# Mutations in an antibody Fv against a bacterial lysozyme

The target was a bacterial lysozyme: MDYQPQYLVAEKLLRDHEGEVKNARGRHIAYKCPAGKITVGVGRNLEDLGLSDDEVSYLLKNDIKRVEQELKSNFSFYDRLNASRKAVLIDMCFNIGLPKILLFENMIQALEGGDFDRAADEMLDSRWAKQVGRRADRLSAIMRSES

The starting Fv, with each chain numbered sequentially, was: VH: DVQLQESGPSLVKPSQTLSLTCSVTGDSRRNGQVSWIRKFPGNRLEYMGYVDKNDETFYNPSLKSRISITRDTSKNQYYLDLNSVTTEDTATYYCANAGGKYWGQGTLVTVSA VL: DIVLTQSPATLSVTPGNSVSLSCRASQSVGLSLHWYQQKSHESPRLLIKYASILASGIPSRFSGSGSGTDFTLSINSVETEDFGMYFCQQRARDNHTFGGGTKLEIK

Backbone model:
């Protein structure tokens, strides 16, 4: 790209011609192109072209960082957790969002106290655990583990 | 349904060590984090620190060289030691669970010559 | 350390009226801002956890809002039992600092 002069010119033309749709915070959001296809960014047709594996991986890494920052901002104990237990909370928060995580009063109290076996029990004693089934079983097992 | 209760002396002389005990009874959650908080005359609250199930501690930096928070798992008791007290340490001392739902009744400690 | 500034220091109200109490943090605490009531000769009573979640057993006339650095406790139609001290506390950092308090008193 950088040493292909036709690419630099094409980028300017495409940004002008294809346009883009952003919300009030400057974030790219989905829109319909003139052919009625769900599109994002500079003319990326999500229905016909989709996303590559590399593009999906990039988005996932950004989403994980965003979720982790939410957890760090709200829980003083977060940085003391081992990597596996951090991943459990990231997975849960990615799944149900921070507002619902905050309703897990007993799990949070256990985590504040460093009681990971109890935290795992409280994860399972929830409506969420009944709804997601094996996902909750896997996450609670990791919460109990030392590693 | 956790119950916490502070106990210890109500009067301590300057330069001595203030030693308080928090006794915890109730459900299995009593093995969690316990905090110490004090309320000065004039209704100002100061967070002092905590100890958790793994004996990890935090101490308010303003108290760090003077404070020690420990526990005895066999007795479900938590201890506050505050060294080298002055009249400015006169306060009502509380223990509380993590989350702040359960507090002891508080114990007034007066530091006076 | 995160400093919490409560305002006003004293608030006089006639029972039946509604009031709002302010708590401002020196740095963002996310949603980790909690409200307590303390009456004379009593221990603090948790009212609101995580900015807006009503603690169990607390009347619905209490509500909380805010995130980051600016938070509000609201009492709709103040009752005589509501008079006393109100404190905010953050638990985003290990030093769980409190605000200076607001005294709610009868007008």
């Amino acid at each position: 790209m950088d040493y292909q002069p036709q690419y630099l010119v094409a980028e300017k033309l495409l940004r002008d011609h294809e346009g883009e749709v952003k919300n009030a915070r400057g974030r790219h959001i989905a829109y319909k192109c003139p052919a009625g296809k769900i599109t994002v960014g500079v003319g990326r047709n999500l229905e016909d072209l989709g996303l590559s594996d590399d593009e999906v991986s990039y988005l996932l890494k950004n989403d994980i960082k965003r979720v982790e920052q939410e957890l760090k901002s709200n829980f003083s104990f977060y940085d003391r957790l081992n990597a596996s237990r951090k991943a459990v909370l990231i997975d849960m928060c990615f799944n149900i969002g921070l507002p619902k995580i905050l309703l897990f009063e007993n799990m949070i109290q256990a985590l504040e106290g460093g009681d990971f076996d109890r935290a795992a029990d409280e994860m399972l004693d929830s409506r969420w655990a009944k709804q997601v089934g094996r996902r909750a079983d896997r996450l609670s097992a990791i919460m109990r583990s030392e590693s | 349904d956790v119950q916490l209760q502070e106990s210890g002396p109500s009067l301590v002389k300057p330069s001595q060590t203030l030693s308080l005990t928090c006794s915890v009874t109730g459900d299995s959650r009593r093995n969690g984090q316990v905090s110490w908080i004090r309320k000065f005359p004039g209704n100002r609250l100061e967070y002092m620190g905590y100890v958790d199930k793994n004996d990890e501690t935090f101490y308010n930096p303003s108290l760090k060289s003077r404070i020690s928070i420990t526990r005895d798992t066999s007795k479900n008791q938590y201890y506050l030691d505050l060294n080298s007290v002055t009249t400015e340490d006169t306060a009502t001392y509380y223990c509380a669970n993590a989350g702040g739902k359960y507090w002891g009744q508080g114990t007034l400690v007066t530091v006076s010559a | 350390d995160i400093v919490l500034t409560q305002s006003p220091a004293t608030l006089s109200v006639t029972p039946g009226n509604s009031v709002s109490l302010s708590c401002r943090a020196s740095q963002s605490v996310g949603l980790s801002l909690h409200w307590y009531q303390q009456k004379s000769h009593e221990s603090p009573r948790l009212l609101i956890k995580y900015a807006s979640i009503l603690a169990s057993g607390i009347p619905s006339r209490f509500s909380g809002s805010g995130s980051g650095t600016d938070f509000t406790l609201s009492i709709n139609s103040v009752e005589t039992e509501d008079f006393g001290m109100y404190f905010c506390q953050q638990r985003a950092r290990d030093n769980h600092t409190f605000g200076g308090g607001t005294k709610l008193e009868i007008k």

All structures and changes in binding described here were predicted by computation, and none was measured.

Design 1. Heavy-chain A98I with light-chain K49R and R93T came out ahead of the starting Fv in the prediction. Light-chain R49 kept the lysine's salt bridge to target E105, packed against that residue and hydrogen-bonded to the target L102 backbone. Heavy-chain I98 lay against target E112, as alanine had, and light-chain position 93 still only grazed target S76. This design became the template, the best so far and the basis for further mutations.

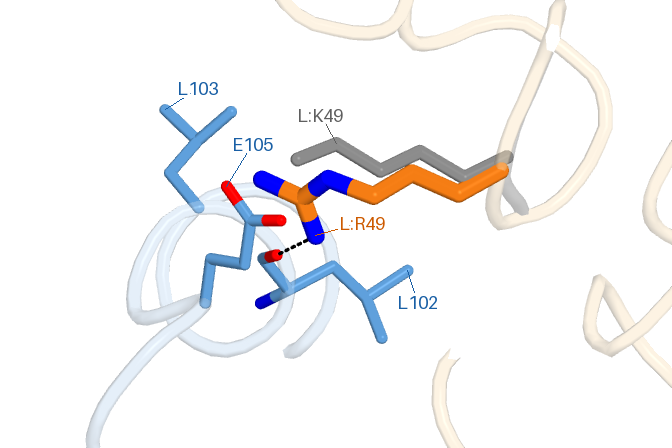
Light-chain K49R beside target L102, L103 and E105, with the old side chain gray, the new one orange and target residues blue. These views use one predicted model apiece and draw its polar contacts as dashes; the text follows the consensus of the predictions, so the two can differ.

Design 2. Reverting with light-chain R49K alone sent computed binding sharply down. Lysine formed the salt bridge to target E105 but lost the packing there and the hydrogen bond to the target L102 backbone. Positive charge alone thus seemed insufficient, and arginine's longer reach and broad guanidinium group probably suited this site better.

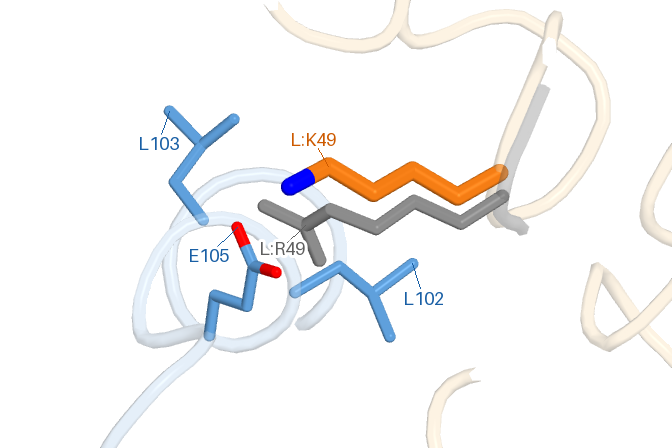
Light-chain R49K near target L102, L103 and E105.

Design 3. Light-chain G30A was favored by the calculation. Glycine in this CDR-L1 position had only skimmed target S73 and N74, whereas alanine packed against S73. The added methyl group may have filled a small gap or stiffened the loop. The mutation was carried into the template.

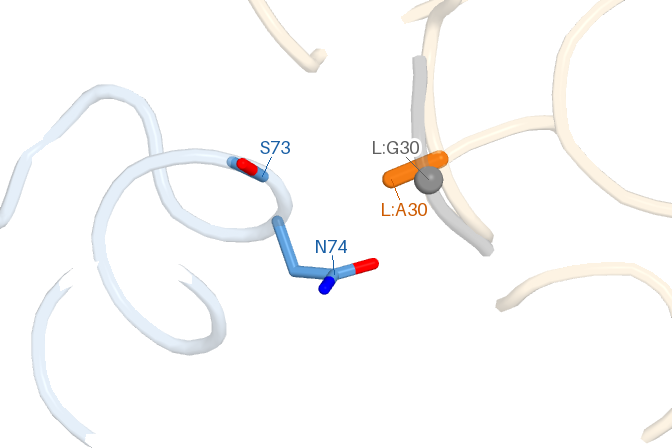
Light-chain G30A beside target S73 and N74.

Design 4. Heavy-chain I98K with light-chain S32N and Y50D was predicted to be severely damaging, and the complex could not be modelled reliably. In the template, light-chain Y50 lay against the hydrophobic target residues F75, L102 and I108, light-chain S32 against target N74, and heavy-chain I98 against target E112. Placing a carboxylate on a hydrophobic patch was a plausible cause, although no mutation was isolated.

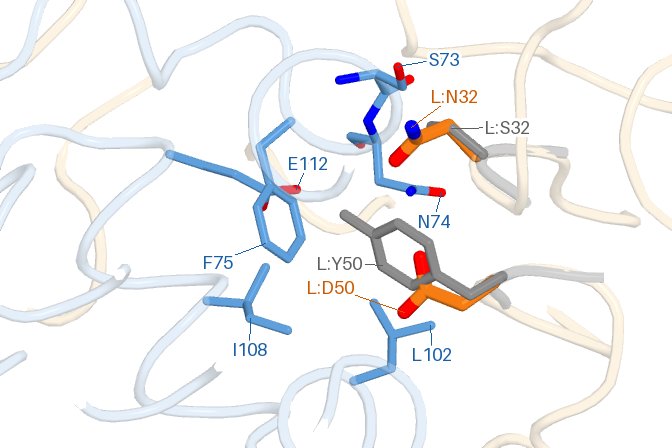
Light-chain Y50D and S32N laid onto the template's pose, near target N74, F75, L102 and I108.

Design 5. With heavy-chain Q33Y and light-chain H96K, computed binding went up. Heavy-chain Q33 had packed only against target G113. Tyrosine extended this packing to target A110 and D115 and hydrogen-bonded to D115 and R118, as suits a broad ring with a polar tip. Light-chain K96 made only marginal contact with target S76 and E112, while the light-chain S32 backbone gained a hydrogen bond to target N74. The benefit could not be assigned to either mutation alone, and both entered the template.

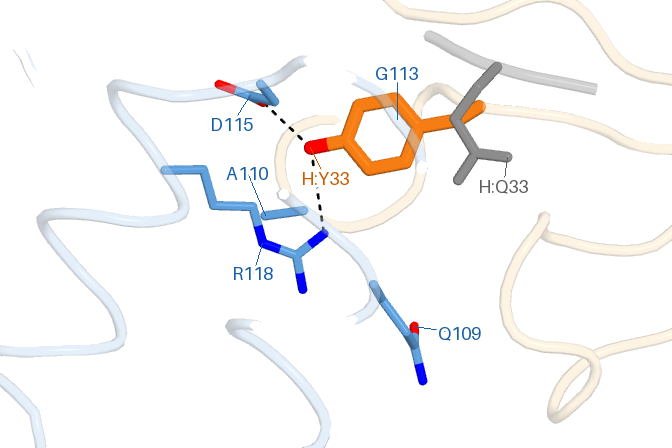
Heavy-chain Q33Y among target A110, G113, D115 and R118.

Design 6. Heavy-chain N31Y was predicted to be tolerated, without advantage. Asparagine and tyrosine alike only brushed target Q109 and R118, so the larger ring apparently found nothing more to engage. The template was retained.

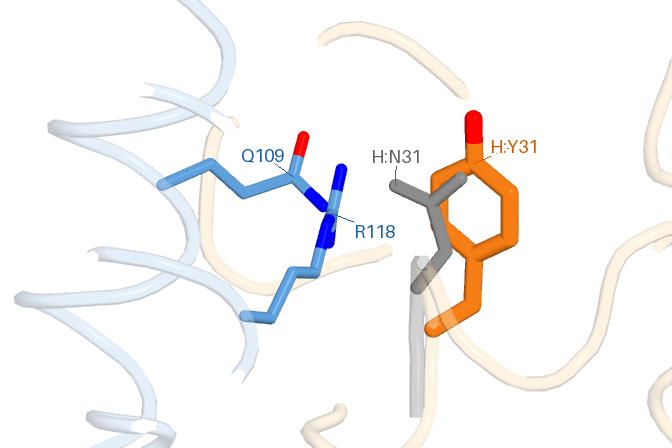
Heavy-chain N31Y near target Q109 and R118.

Design 7. The calculation strongly disfavored heavy-chain N31R with light-chain S32R and gave no dependable binding orientation. In the template, light-chain S32 had fitted closely against target N74, with hydrogen bonding that involved the backbone of each residue. Arginine may have been too large for that space. Heavy-chain position 31 had accepted tyrosine, but a new positive charge near target R118 could also have contributed.

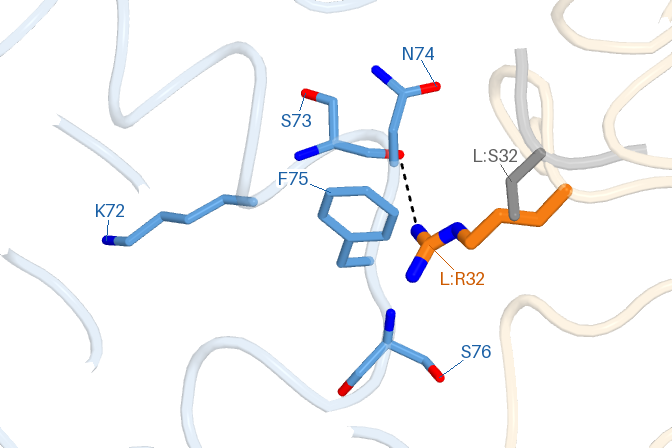
Light-chain S32R beside target residues K72 to S76.

Design 8. Light-chain D94L left computed binding about level and was not adopted. Aspartate had hydrogen-bonded to target S76 and formed a salt bridge with target R80, whereas leucine simply rested against S76. Elsewhere, the heavy-chain T57 backbone gained a hydrogen bond to target R80, and light-chain K96 gained a salt bridge to target E112. These contacts may have offset the loss.

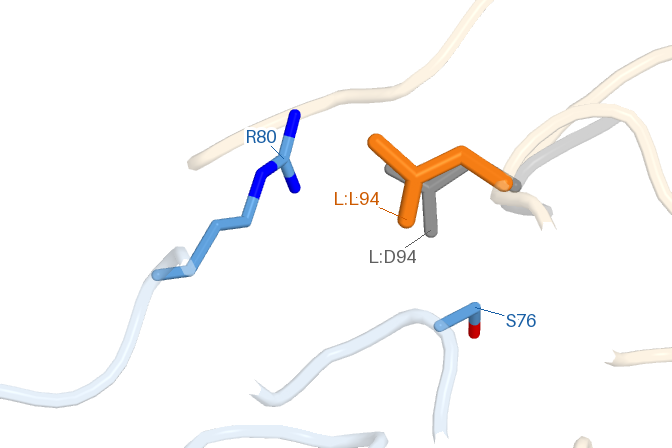
Light-chain D94L with target S76 and R80.

Design 9. Light-chain S32Y and A92K together came out far behind in the prediction, and the Fv could not be placed with confidence. Both replaced small residues: light-chain S32 had been bonded to target N74, and light-chain A92 had lightly touched target S73 to S76. Crowding along this stretch was a reasonable inference, though either mutation could have caused it.

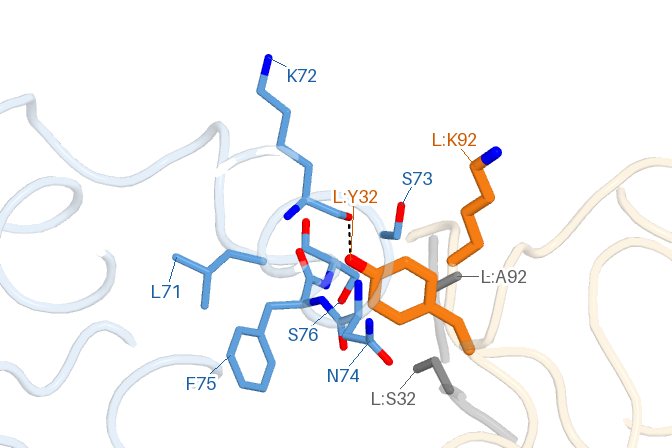
Light-chain S32Y and A92K along target residues L71 to S76.

Design 10. Heavy-chain R30K and Y33R with light-chain R49K lowered computed binding greatly. Heavy-chain R33 exchanged the tyrosine's contacts for packing, a salt bridge and a backbone hydrogen bond at target E112, but it approached the like charge of target R80. Heavy-chain K30 largely withdrew from target R118. Light-chain K96 paired with target E112 and replaced light-chain D94 in bonding to target S76. Light-chain K49 again lacked the bond to the target L102 backbone, and design 2 suggested that this reversion could explain much of the drop.

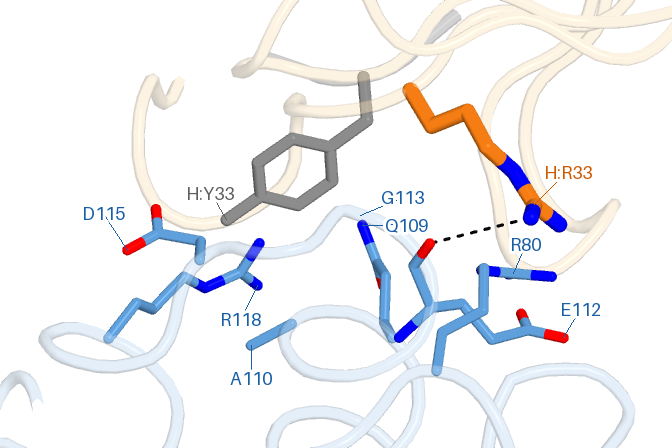
Heavy-chain Y33R among target R80, E112, G113, D115 and R118.

Design 11. Heavy-chain R30K and K53V came out about even with the template in the prediction and were not kept. Valine lost the salt bridge to target D115 but packed against target G114 and D115. It also preserved the backbone-to-backbone hydrogen bond with target G113, which may have mattered more than the charge. Heavy-chain K30 gave up both the packing and the close like-charge approach at target R118.

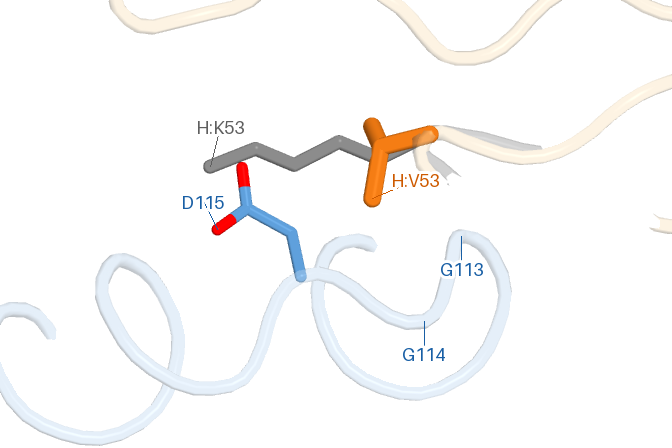
Heavy-chain K53V beside target G113, G114 and D115.

Design 12. Heavy-chain R30K and Y33L with light-chain D94L were neither favored nor disfavored by the calculation, so the template stood. Heavy-chain L33 packed only against target G113, without the hydrogen bonds to target D115 and R118, and heavy-chain K30 scarcely reached R118. Light-chain L94 was accompanied by the same contact changes as in design 8. The tyrosine's hydrogen bonds therefore appeared dispensable, at least in this combination.

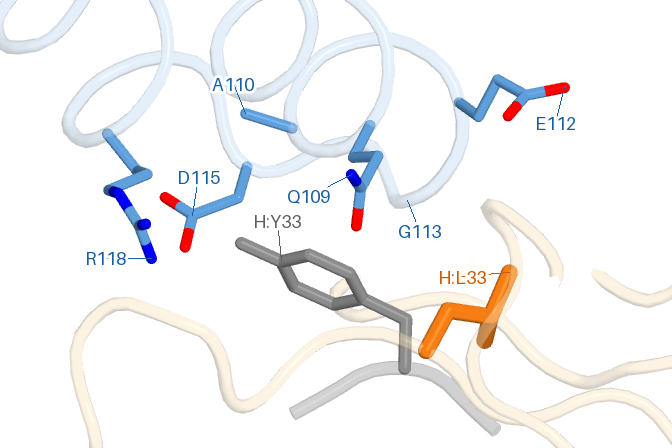
Heavy-chain Y33L among target A110, G113, D115 and R118.

Design 13. Heavy-chain R30K, Y50F and N97V were predicted to be tolerated but brought no gain and were not adopted. Lacking a hydroxyl, heavy-chain F50 lost the hydrogen bond to target R80. Heavy-chain V97 replaced a hydrogen bond to target Q109 with packing, while the heavy-chain K30 backbone picked up a hydrogen bond to that glutamine. These changes may have been individually small or may have cancelled.

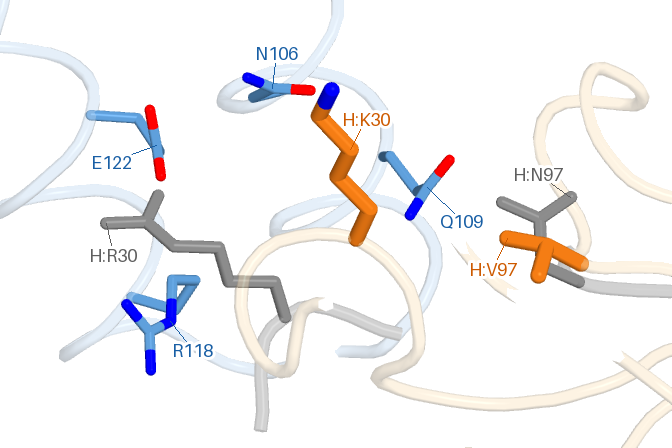
Heavy-chain R30K and N97V near target N106, Q109, R118 and E122.

Design 14. Computed binding went far down with heavy-chain K53Y and N54L and light-chain R49Y. Heavy-chain Y53 packed against target G113 and G114 but lost the backbone bond to G113 and the salt bridge to target D115. Heavy-chain L54 lost the bond to the target G114 backbone and found no stable contact. Light-chain Y49 lay against target E105 without bonding to target L102. Polar contacts from light-chain S32, R91 and D94 to target N74, E112 and S76, respectively, were also lost. The widespread loss of bonds to the target backbone probably contributed.

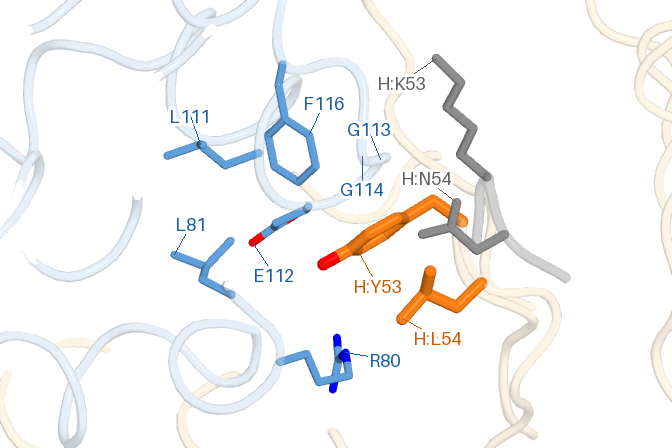
Heavy-chain K53Y and N54L near target R80, E112, G113 and G114, with the template laid onto the new pose.

Design 15. Light-chain V29L made little difference to computed binding and was set aside. Both side chains remained at the fringe of target S73 and N74. The light-chain S32 backbone lost its hydrogen bond to target N74, with no evident cost.

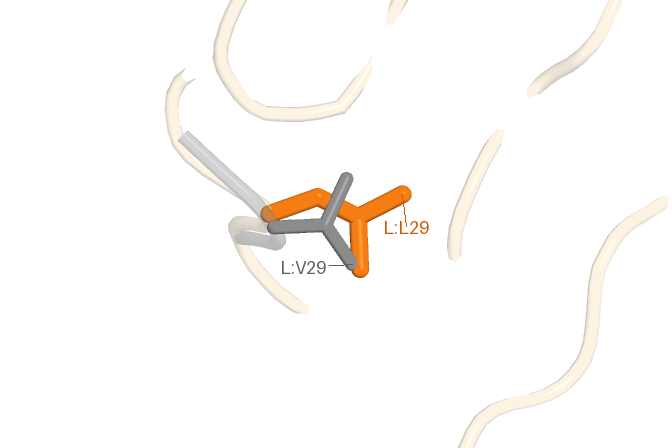
Light-chain V29L, with no target residue close enough to be drawn.

Design 16. Heavy-chain R30S was essentially neutral in the prediction, and the template was unchanged. Serine removed both the packing against target R118 and the nearby like charge. However, heavy-chain R29 then packed against target R118, perhaps standing in for its neighbor. Light-chain R49 also regained a salt bridge to target E105 that was absent from the current template.

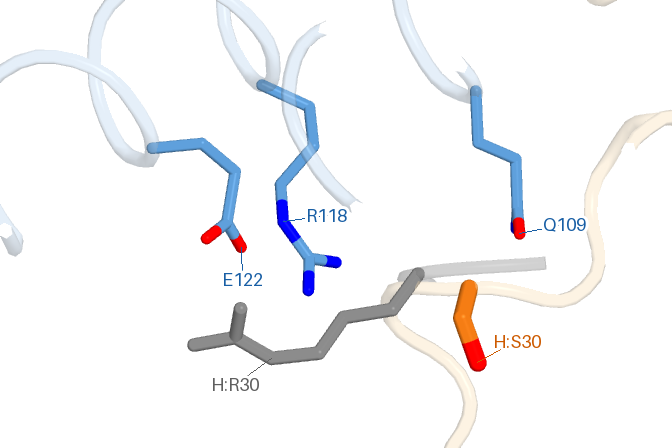
Heavy-chain R30S near target Q109, R118 and E122.

Design 17. Heavy-chain K53Y and I98Y with light-chain S32D were heavily disfavored by the calculation, which yielded no trustworthy complex. In the template, heavy-chain K53 had engaged target G113 and D115, heavy-chain I98 target E112, and light-chain S32 target N74. Added bulk or a poorly accommodated charge might have disrupted these sites, but the contacts could not show which.

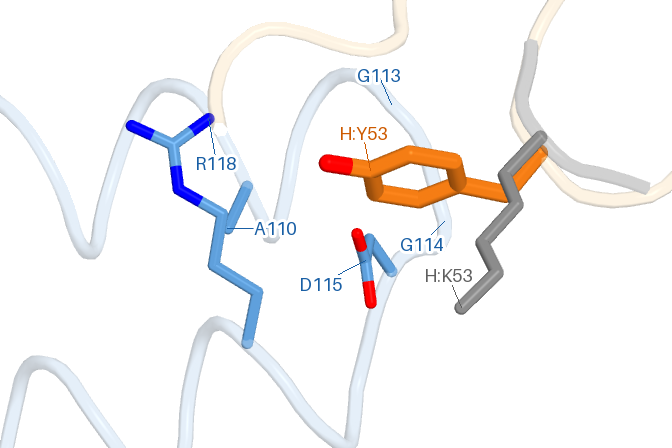
Heavy-chain K53Y laid onto the template's pose, near target G113, G114 and D115.

Design 5 was the best overall and came out far ahead of the starting Fv in the prediction, with a confidently modelled interface. It carried heavy-chain Q33Y and A98I and light-chain G30A, K49R, R93T and H96K.

Its sequence was: VH: DVQLQESGPSLVKPSQTLSLTCSVTGDSRRNGYVSWIRKFPGNRLEYMGYVDKNDETFYNPSLKSRISITRDTSKNQYYLDLNSVTTEDTATYYCANIGGKYWGQGTLVTVSA VL: DIVLTQSPATLSVTPGNSVSLSCRASQSVALSLHWYQQKSHESPRLLIRYASILASGIPSRFSGSGSGTDFTLSINSVETEDFGMYFCQQRATDNKTFGGGTKLEIK

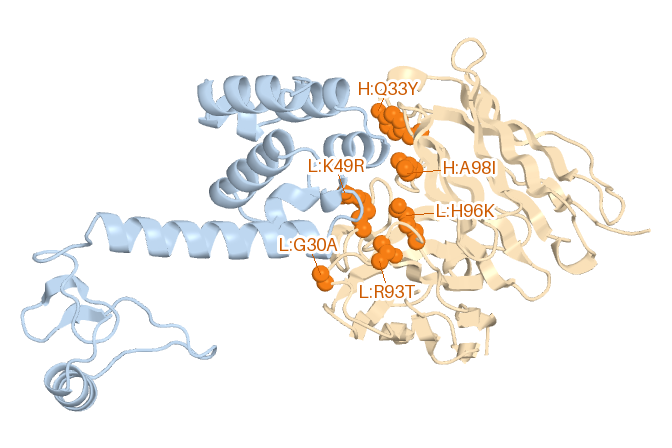
The whole final complex, with the target pale blue, the binder pale orange and side chains that differ from the start as orange spheres.

Against this target, the predictions most clearly favored arginine at light-chain framework position 49, reaching target E105 and the L102 backbone, and alanine over glycine at light-chain 30, against target S73. Single mutations supported both. Combined mutations suggested keeping a small serine at light-chain 32 beside target N74 and an aromatic ring at light-chain 50 over target F75, L102 and I108.

In the heavy chain, the predictions favored tyrosine at position 33, introduced together with light-chain K96, although leucine was tolerated in one combination. They also appeared to favor residues at heavy-chain 53 and 54 that preserved hydrogen bonds to the target G113 and G114 backbone. Heavy-chain positions 30, 31, 50 and 97 and light-chain positions 29 and 94 accepted some substitutions without predicted gain.

The clearest choice to avoid was lysine at light-chain 49. Larger or charged residues at light-chain 32, aspartate at light-chain 50, tyrosine at heavy-chain 53, and lysine or tyrosine at heavy-chain 98 occurred only in designs that the calculation strongly disfavored, although none was tested alone.